# A nanobody against an HxlR-type helix-turn-helix protein

The binder covers a surface where helices, strands and loops meet, mixing hydrophobic patches with acidic and basic side chains. The target is an HTH hxlR-type domain-containing protein, or possibly one domain of it.

Target: MTSLSTCAAGRPHDVYDAQCPCRGILDLLADKWSALILGALEGGPMRFGELKRKLEGISPKVLTSCLRRLEDRDLVAREIFAEVPARVEYSLTALGADAAKPLQSLRDWVESNIQRFPDL

Starting nanobody: QVQLQESGGGLVQAGGSLRLSCAASGSTVRFYLMGWYRQAPGKQRELVAHSNKNGRTKYADSVKGRFTISRDNAKNTVYLQMNSLKPEDTAVYYCNAYEDLGGDRVKAYWGQGTQVTVSS

Structure prediction before any mutation:
């Protein structure tokens, strides 16, 4: 029995189908920290500590986990510079930059409309 | 003990080709990044090419289009196909690999180096 989703056999992918692999990508991109990481990296490569400082409230453990998930899907890549000690930077891949565009629209909407949520 | 073992170096005429190999032995460590640096006499060690576990590659500008890096993750082996060699490519070529230790921490491994000499 194949592990392929119900939408894989030539049918259009459907985010409302729990077995569709696109659901997993949507879950990743909808994660608050994943979305913020992709947004932060739009400005260029960043070191782990820079990301942690920019994403106020994130723990090192959570940041590590989020970066690994984004790397596994090739949305983010690490660059390693042969210094002593080695310097590591994170950056968007081309796919990551594409994915970051719709997330920018979401952030813009929230920032522009936050006054409509008075109980915060 | 993890050891990186280079092979494939030697003397070749300008315009010729060589294929370097580097195998990791003595461990089941899976490397995030594997690649090649080179150092010519009197010059600083420079990146030639590297490939991450997802197949994403980076090349020095001086070798783009002439060199191709490839990687066999199952064998923990990286290859460098060097075509259209120039006397300026003469250097000691070092295999290099990075183990992911979490966060921004990596452990660097280096081979002993293999001499490539390109005669005019």
């Amino acid at each position: 029995m194949t592990s392929l989703s119900t939408c894989a056999a030539g049918r259009p992918h459907d985010v409302y189908d729990a077995q569709c692999p696109c659901r997993g990508i949507l879950d990743l991109l909808a994660d608050k920290w994943s979305a913020l990481i992709l947004g932060a990296l739009e400005g260029g490569p960043m070191r782990f500590g820079e990301l942690k400082r920019k994403l106020e409230g994130i723990s090192p453990k959570v940041l590590t986990s989020c970066l690994r998930r984004l790397e596994d899907r090739d949305l983010v890549a690490r660059e390693i510079f042969a210094e002593v000690p080695a310097r590591v930077e994170y950056s968007l891949t081309a796919l990551g930059a594409d994915a970051a565009k719709p997330l920018q629209s979401l952030r813009d909407w929230v920032e522009s409309n936050i006054q409509r949520f008075p109980d915060l | 003990q993890v050891q990186l073992q280079e092979s494939g170096g030697g003397l070749v005429q300008a315009g010729g080709s060589l294929r370097l190999s580097c195998a990791a032995s003595g461990s089941t460590v899976r490397f995030y990044l594997m690649g090649w640096y080179r150092q010519a006499p009197g010059k600083q060690r420079e990146l030639v090419a590297h490939s991450n576990k997802n197949g994403r590659t980076k090349y020095a500008d001086s070798v783009k289009g002439r060199f191709t890096i490839s990687r066999d993750n199952a064998k923990n082996t990286v290859y460098l196909q060097m075509n259209s060699l120039k006397p300026e490519d003469t250097a000691v070529y070092y295999c290099n690999a990075y183990e992911d230790l979490g966060g921004d921490r990596v452990k660097a491994y280096w081979g002993q180096g293999t001499q490539v000499t390109v005669s005019s």

Numbering runs sequentially along each chain, without an antibody scheme. Every structure and binding effect here is a computed estimate awaiting experimental confirmation. Each mutant is made from, and compared with, the working design, the best so far.

## The rim of the site

Problem: In CDR3, the binder's Asp104 rests against the target's Phe48. What does D104S do?

Solution: Predicted binding is about the same, so Asp104 stays. Serine also touches Phe48, suggesting that aspartate's charge adds little.

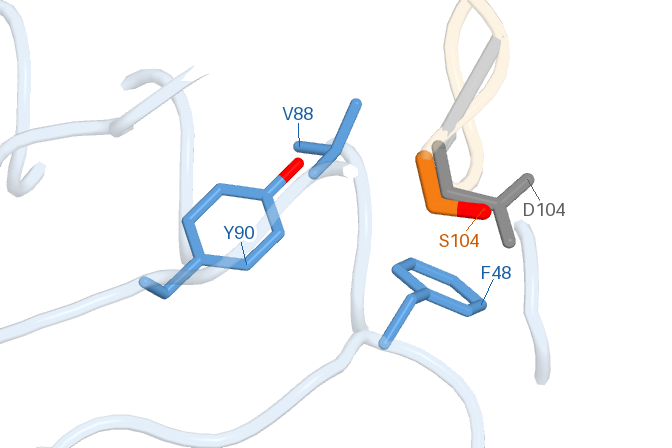
D104S near Phe48, Val88 and Tyr90, with the old side chain gray, the new one orange and target residues blue. In every panel, a dashed line is a polar contact in that particular model; some don't hold up in repeat predictions, and the text doesn't count them.

Problem: Lys58 in CDR2 forms a salt bridge with the target's Glu79. How does K58L fare?

Solution: It is predicted to bind more weakly, and its placement is uncertain. Leucine probably makes a poor neighbor for a carboxylate.

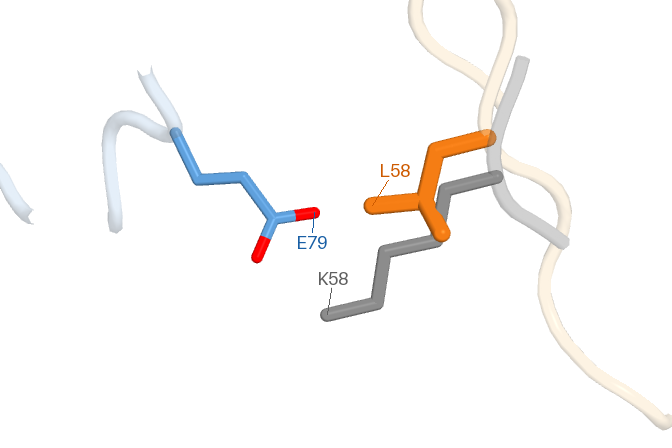
K58L beside the target's Glu79.

Problem: Tyr32 in CDR1 lies against the target's Arg78 and hydrogen-bonds to its backbone. What follows from Y32V?

Solution: This mutant is predicted to bind more tightly and becomes the working design. Valine only grazes the target's Arg78 and Ile80, so contacts do not explain the gain; perhaps the ring crowds this spot.

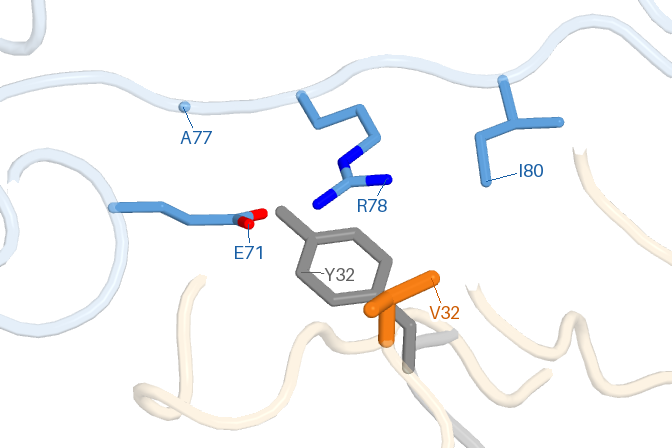
Y32V with the target's Glu71, Ala77, Arg78 and Ile80.

Problem: Leu101 in CDR3 just brushes the target's Arg68. Does L101V matter?

Solution: It is predicted to destabilize the complex. Valine makes no lasting contact, and the binder's Gly103 loses a backbone hydrogen bond to the target's Thr64, hinting that leucine helps shape the loop.

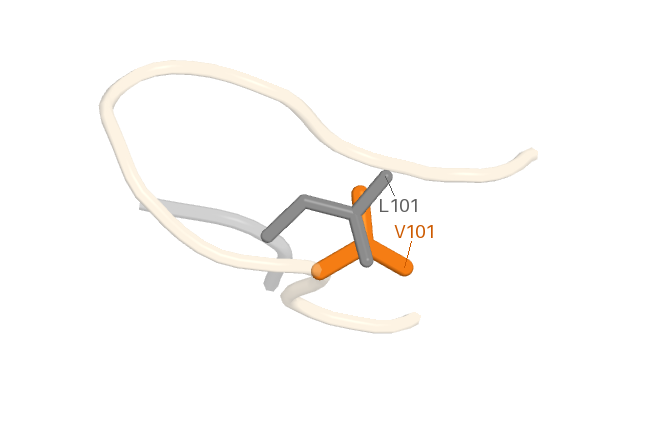
L101V, with no target residue near enough to draw.

Problem: What if D104F replaces the binder's aspartate beside the target's Phe48?

Solution: Weaker binding is predicted. The new ring still meets Phe48 but finds no additional partner, and may suit the polar surroundings poorly.

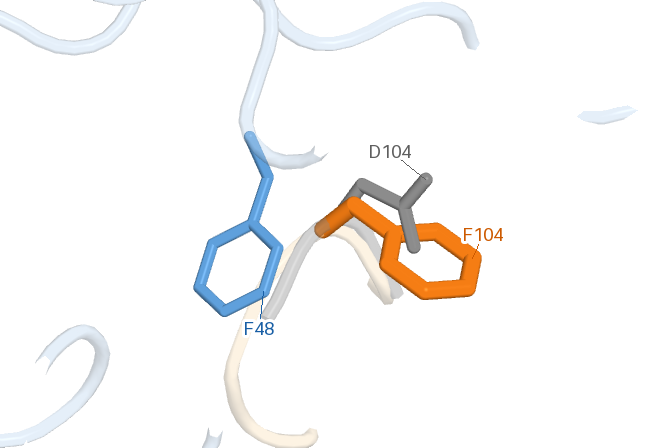
D104F beside the target's Phe48.

Problem: Asn54 in CDR2 hydrogen-bonds to the backbone of the target's Glu71 and touches Asp74. What does N54E bring?

Solution: The mutant is predicted to bind far more weakly, with no reliable docking arrangement. Repulsion from the target's Glu71, Asp72 and Asp74 is the likely cause.

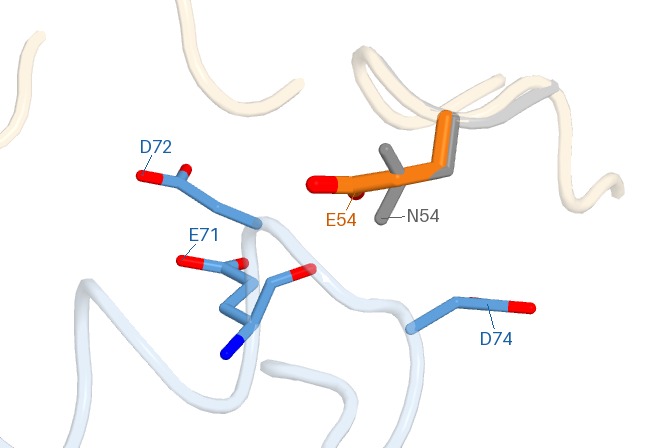
N54E laid onto the working design's pose, near Glu71, Asp72 and Asp74.

## The Ile80 strand and the Asp74 loop

Problem: The binder's Leu33 contacts the target's Ile80, Arg56 pairs with Asp74 and touches Thr93, and Val106 meets Ile80 and Val88. How does L33Q/R56H/V106L compare?

Solution: It is predicted to stabilize the complex and is carried forward. Gln33 adds a hydrogen bond to the Ile80 backbone, His56 hydrogen-bonds to Asp74, and Leu106 keeps Ile80 but leaves Val88. The binder's Tyr37 and His50 gain hydrogen bonds to the Ala82 backbone and Glu79, respectively, while Lys58 loses its salt bridge and Gly103 its bonds to Thr64 and Tyr90. Better pairing along the strand may outweigh the losses, though no single mutation can be credited.

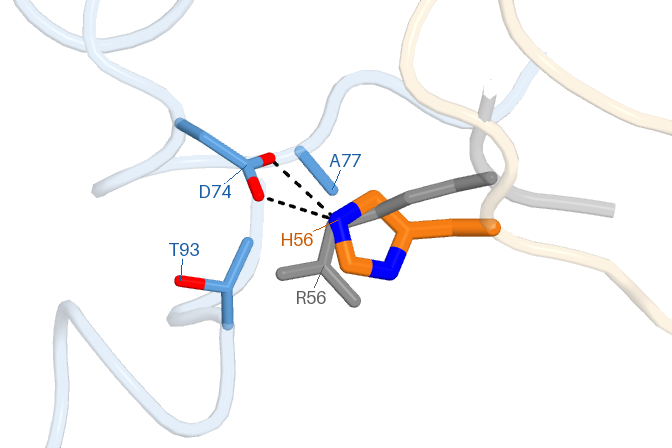
R56H with the target's Asp74, Ala77 and Thr93.

Problem: Now the binder's His56 contacts the target's Asp74 and Thr93, Leu106 touches Ile80, and Gly103 has no regular partner. What about H56R/G103A/L106V?

Solution: Predicted binding is essentially unchanged, and the working design stands. The salt bridges from positions 56 and 58 return, as does the Val88 contact, and Ala103 meets Phe48 while its backbone bonds to Thr64 and Tyr90. However, the binder's Tyr37 and His50 lose hydrogen bonds to the target's backbone, so the exchanges appear to cancel.

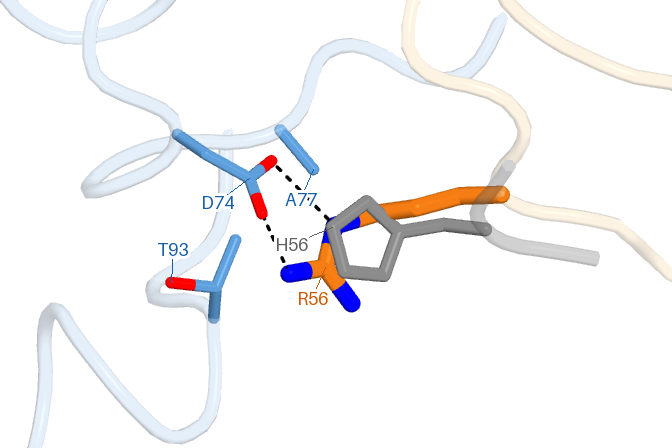
H56R with the target's Asp74, Ala77 and Thr93.

Problem: The binder's Gln33 bonds to the target's Ile80 backbone, His56 bonds to Asp74, and Asp104 touches Phe48. What comes of Q33W/H56K/D104Y?

Solution: A large destabilization is predicted, and the binder cannot be placed reliably. Tryptophan may be too bulky against the strand, but any of these mutations could contribute.

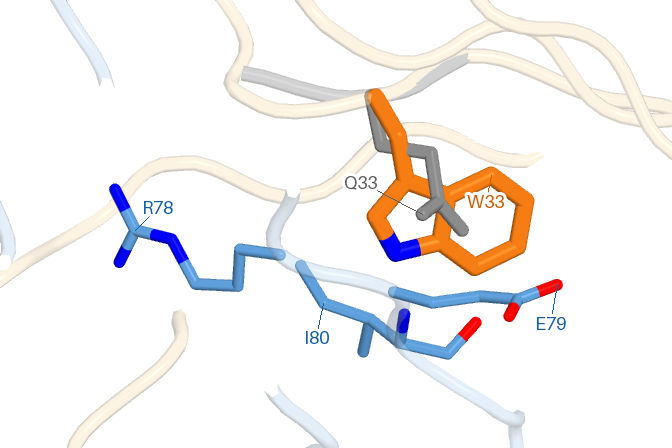
Q33W laid onto the working design's pose, near Arg78, Glu79 and Ile80.

## CDR3 and the charged helix

Problem: Tyr98 in CDR3 leans on the target's Ile80. What is the effect of Y98V?

Solution: The mutant is predicted to bind more weakly. Valine still reaches Ile80 but probably covers less surface, and the binder's Asp104 trades its Phe48 contact for a hydrogen bond to Thr64.

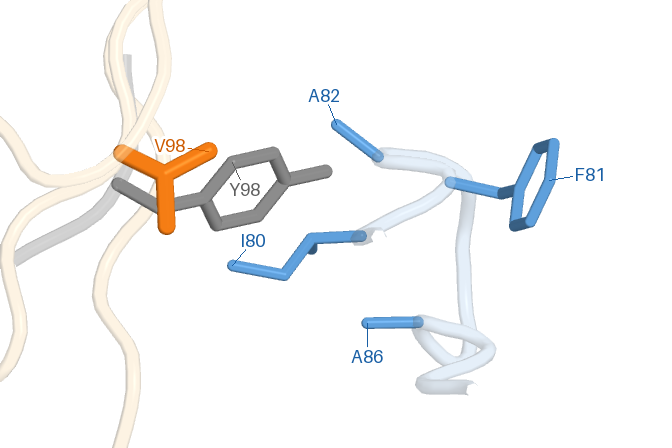
Y98V with the target's Ile80, Phe81, Ala82 and Ala86.

Problem: The binder's Asp100 forms salt bridges with the target's Arg68 and Arg78, His56 bonds to Asp74, and Tyr98 touches Ile80. How does H56G/Y98V/D100Y fare?

Solution: Much weaker binding is predicted, with no dependable pose. Y98V is unfavorable alone, and removing the polar partners of Asp74 and the arginines plausibly deepens the loss.

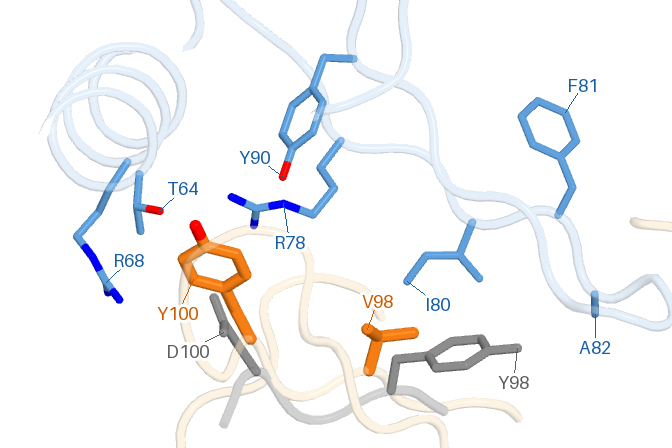
D100Y and Y98V, with target residues including Arg68, Arg78 and Ile80.

Problem: Lys53 in CDR2 forms a salt bridge with Asp72 on the target's helix. What happens with K53N?

Solution: This mutation is predicted to destabilize the complex. Asparagine holds no persistent contact, presumably because it lacks lysine's reach and charge.

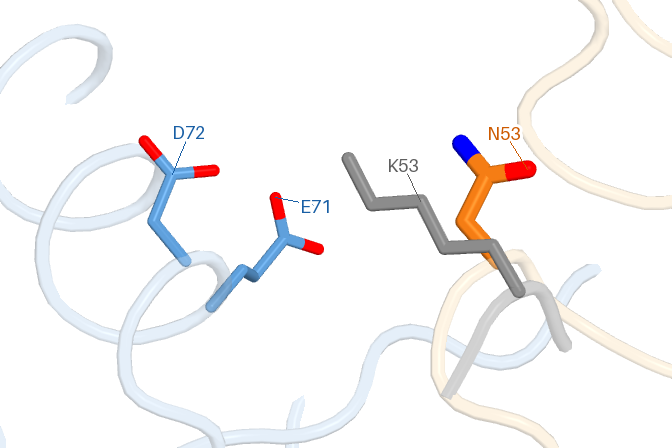
K53N near the target's Glu71 and Asp72.

Problem: The binder's Asp104 still sits against the target's Phe48. What does D104E change?

Solution: Tighter binding is predicted, making this the working design. Glutamate keeps Phe48, hydrogen-bonds to Thr64 and Tyr90, and forms a salt bridge with Arg68. The extra methylene apparently brings the carboxylate within reach of partners that serine and phenylalanine do not engage.

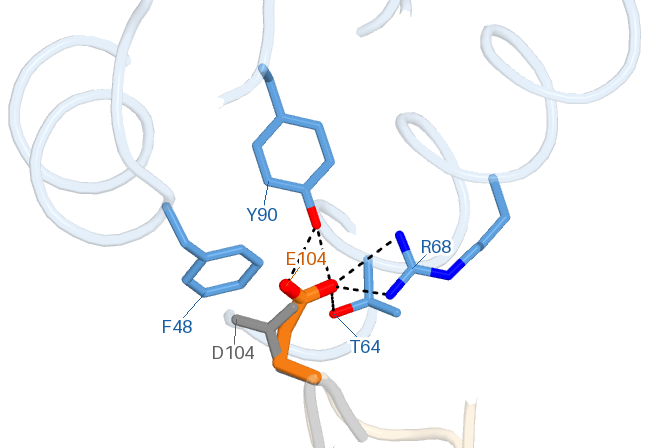
D104E with the target's Phe48, Thr64, Arg68 and Tyr90.

## Around Ile80 and Arg78

Problem: The binder's Lys58 now lies along the target's Glu79 and Phe81, while Tyr98 and Leu106 touch Ile80. What follows from K58N/Y98L/L106F?

Solution: It is predicted to bind far more weakly. Leu98 and Phe106 keep Ile80, and Phe106 adds Val88, but Asn58 scarcely reaches its neighbors. The binder's His50 also loses Glu79, and Asn54 a hydrogen bond to Asp74, suggesting that the combination loosens CDR2.

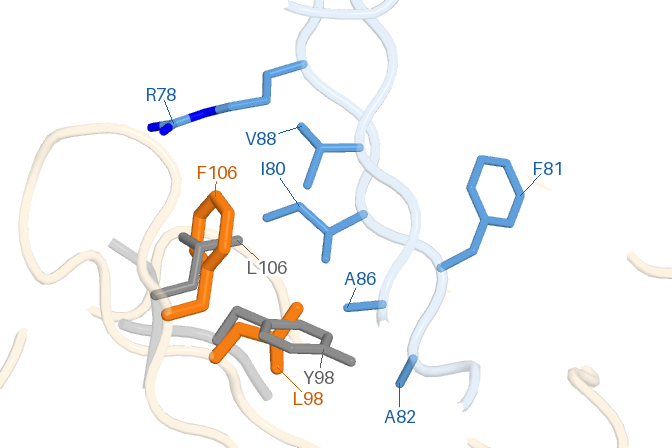
L106F and Y98L, with target residues including Ile80, Phe81 and Val88.

Problem: How does Y98I compare with the binder's tyrosine against the target's Ile80?

Solution: The complex is predicted to be destabilized. Isoleucine retains Ile80, yet the binder's His50 lets go of Glu79. As with valine, a branched chain seems a poor substitute for the broad ring.

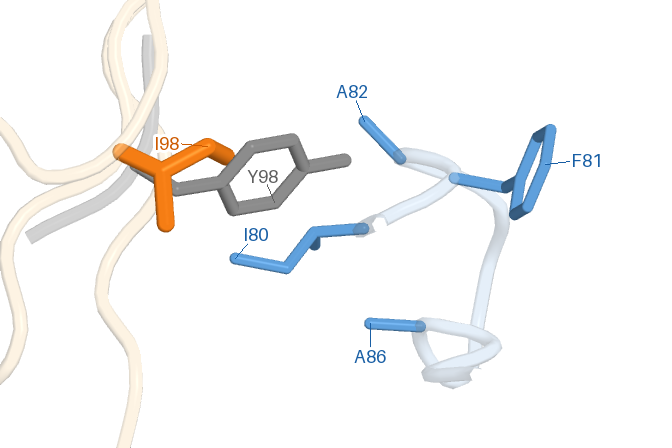
Y98I with the target's Ile80, Phe81, Ala82 and Ala86.

Problem: The binder's Val32 lightly touches the target's Arg78 and Ile80. What does V32Y do in this setting?

Solution: Far weaker binding is predicted, and the pose becomes uncertain. This agrees with the earlier Y32V result and again suggests crowding by the ring.

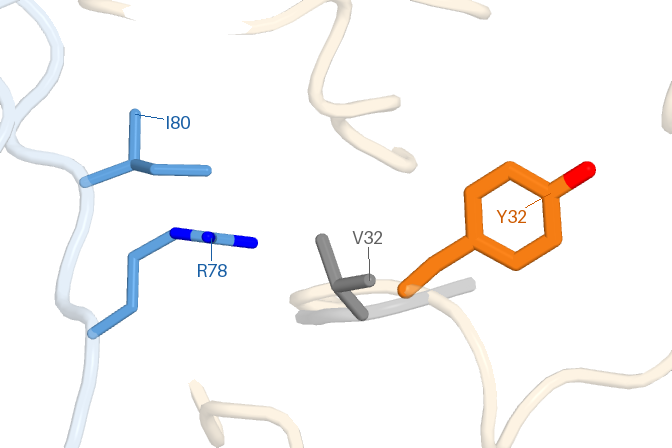
V32Y beside the target's Arg78 and Ile80.

Problem: The binder's Val32 skims the target's Arg78 and Ile80, Asn52 skims Ala77 and Arg78, and Tyr98 rests on Ile80. What about V32I/N52D/Y98N?

Solution: The mutant is predicted to destabilize the complex greatly. Ile32 presses closer to Arg78 and Ile80, Asp52 grazes only Ala77, and Asn98 keeps Ile80. Losing the ring or adding an acid near acidic target residues might be responsible, but the contacts do not settle it.

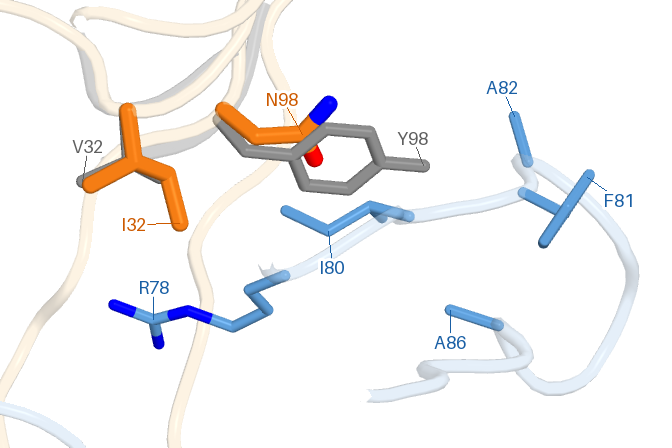
Y98N and V32I, with target residues including Arg78, Ile80 and Phe81.

Problem: The binder's Asp100 pairs with the target's Arg68 and Arg78. What results from D100K?

Solution: It is predicted to bind more weakly. The salt bridges vanish and lysine lies against Arg78, probably turning attraction into repulsion. The binder's His50 also packs less against Glu79.

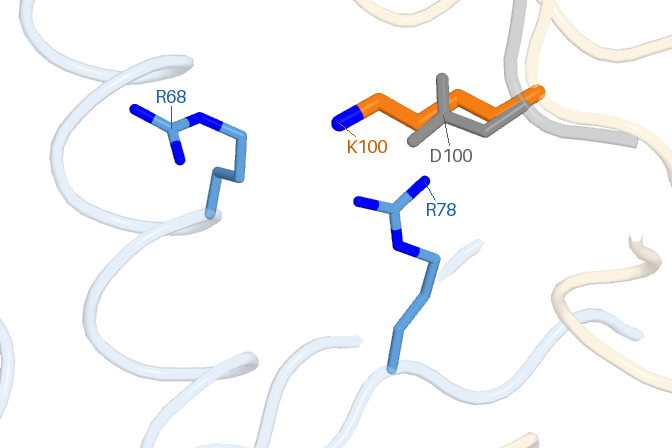
D100K with the target's Arg68 and Arg78.

Problem: And if D100P replaces that same arginine-bound aspartate?

Solution: Destabilization is predicted. Proline makes no stable contact, although the binder's Lys53 now touches Glu71 and the Gly103 backbone bonds to Arg68. Since proline is uncharged, losing the salt bridges seems costly even without repulsion.

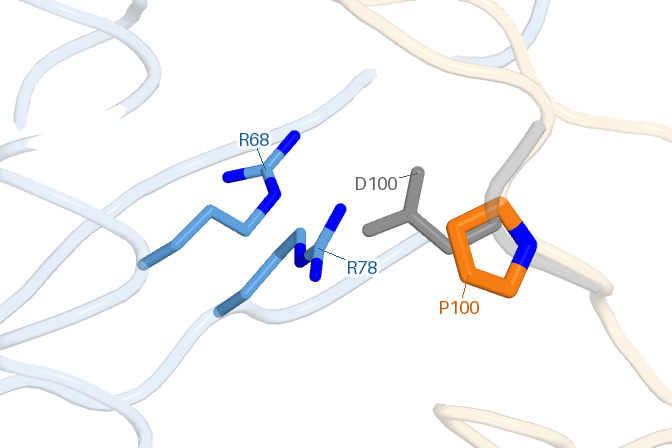
D100P with the target's Arg68 and Arg78.

## The whole interface

The best design overall carries Y32V/L33Q/R56H/D104E/V106L. It is predicted to bind far more tightly than the starting nanobody, with a confidently modelled interface.

Final nanobody: QVQLQESGGGLVQAGGSLRLSCAASGSTVRFVQMGWYRQAPGKQRELVAHSNKNGHTKYADSVKGRFTISRDNAKNTVYLQMNSLKPEDTAVYYCNAYEDLGGERLKAYWGQGTQVTVSS

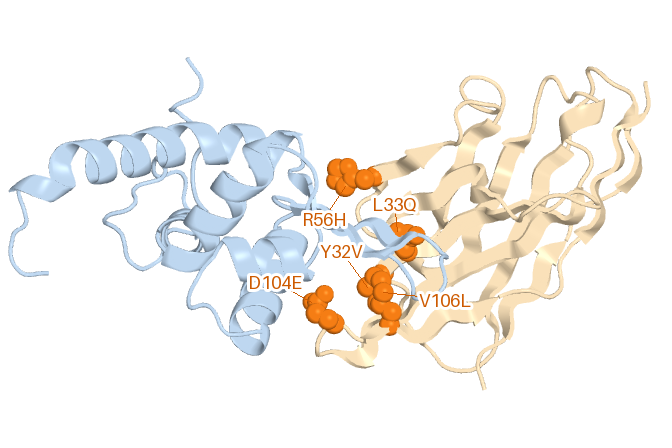
The final complex, with the target pale blue, the binder pale orange and mutated side chains as orange spheres.

The predictions favor matching each patch of this target separately. Its Arg68 and Arg78 call for aspartate at binder position 100, while glutamate at 104 reaches Arg68, Thr64 and Tyr90. The acidic stretch from Glu71 to Asp74 suits lysine at 53 and neutral hydrogen-bond donors such as Asn54 and His56.

Along the strand, the models favor an aromatic Tyr98 against Ile80, a small Val32 beside Arg78, and Lys58 near Glu79. Gln33 and Leu106 also fit against Ile80, though their benefit appears only in combination. The predictions argue against an acid at 54, lysine or proline at 100, tyrosine at 32, phenylalanine at 104, and smaller side chains at 53, 98 or 101.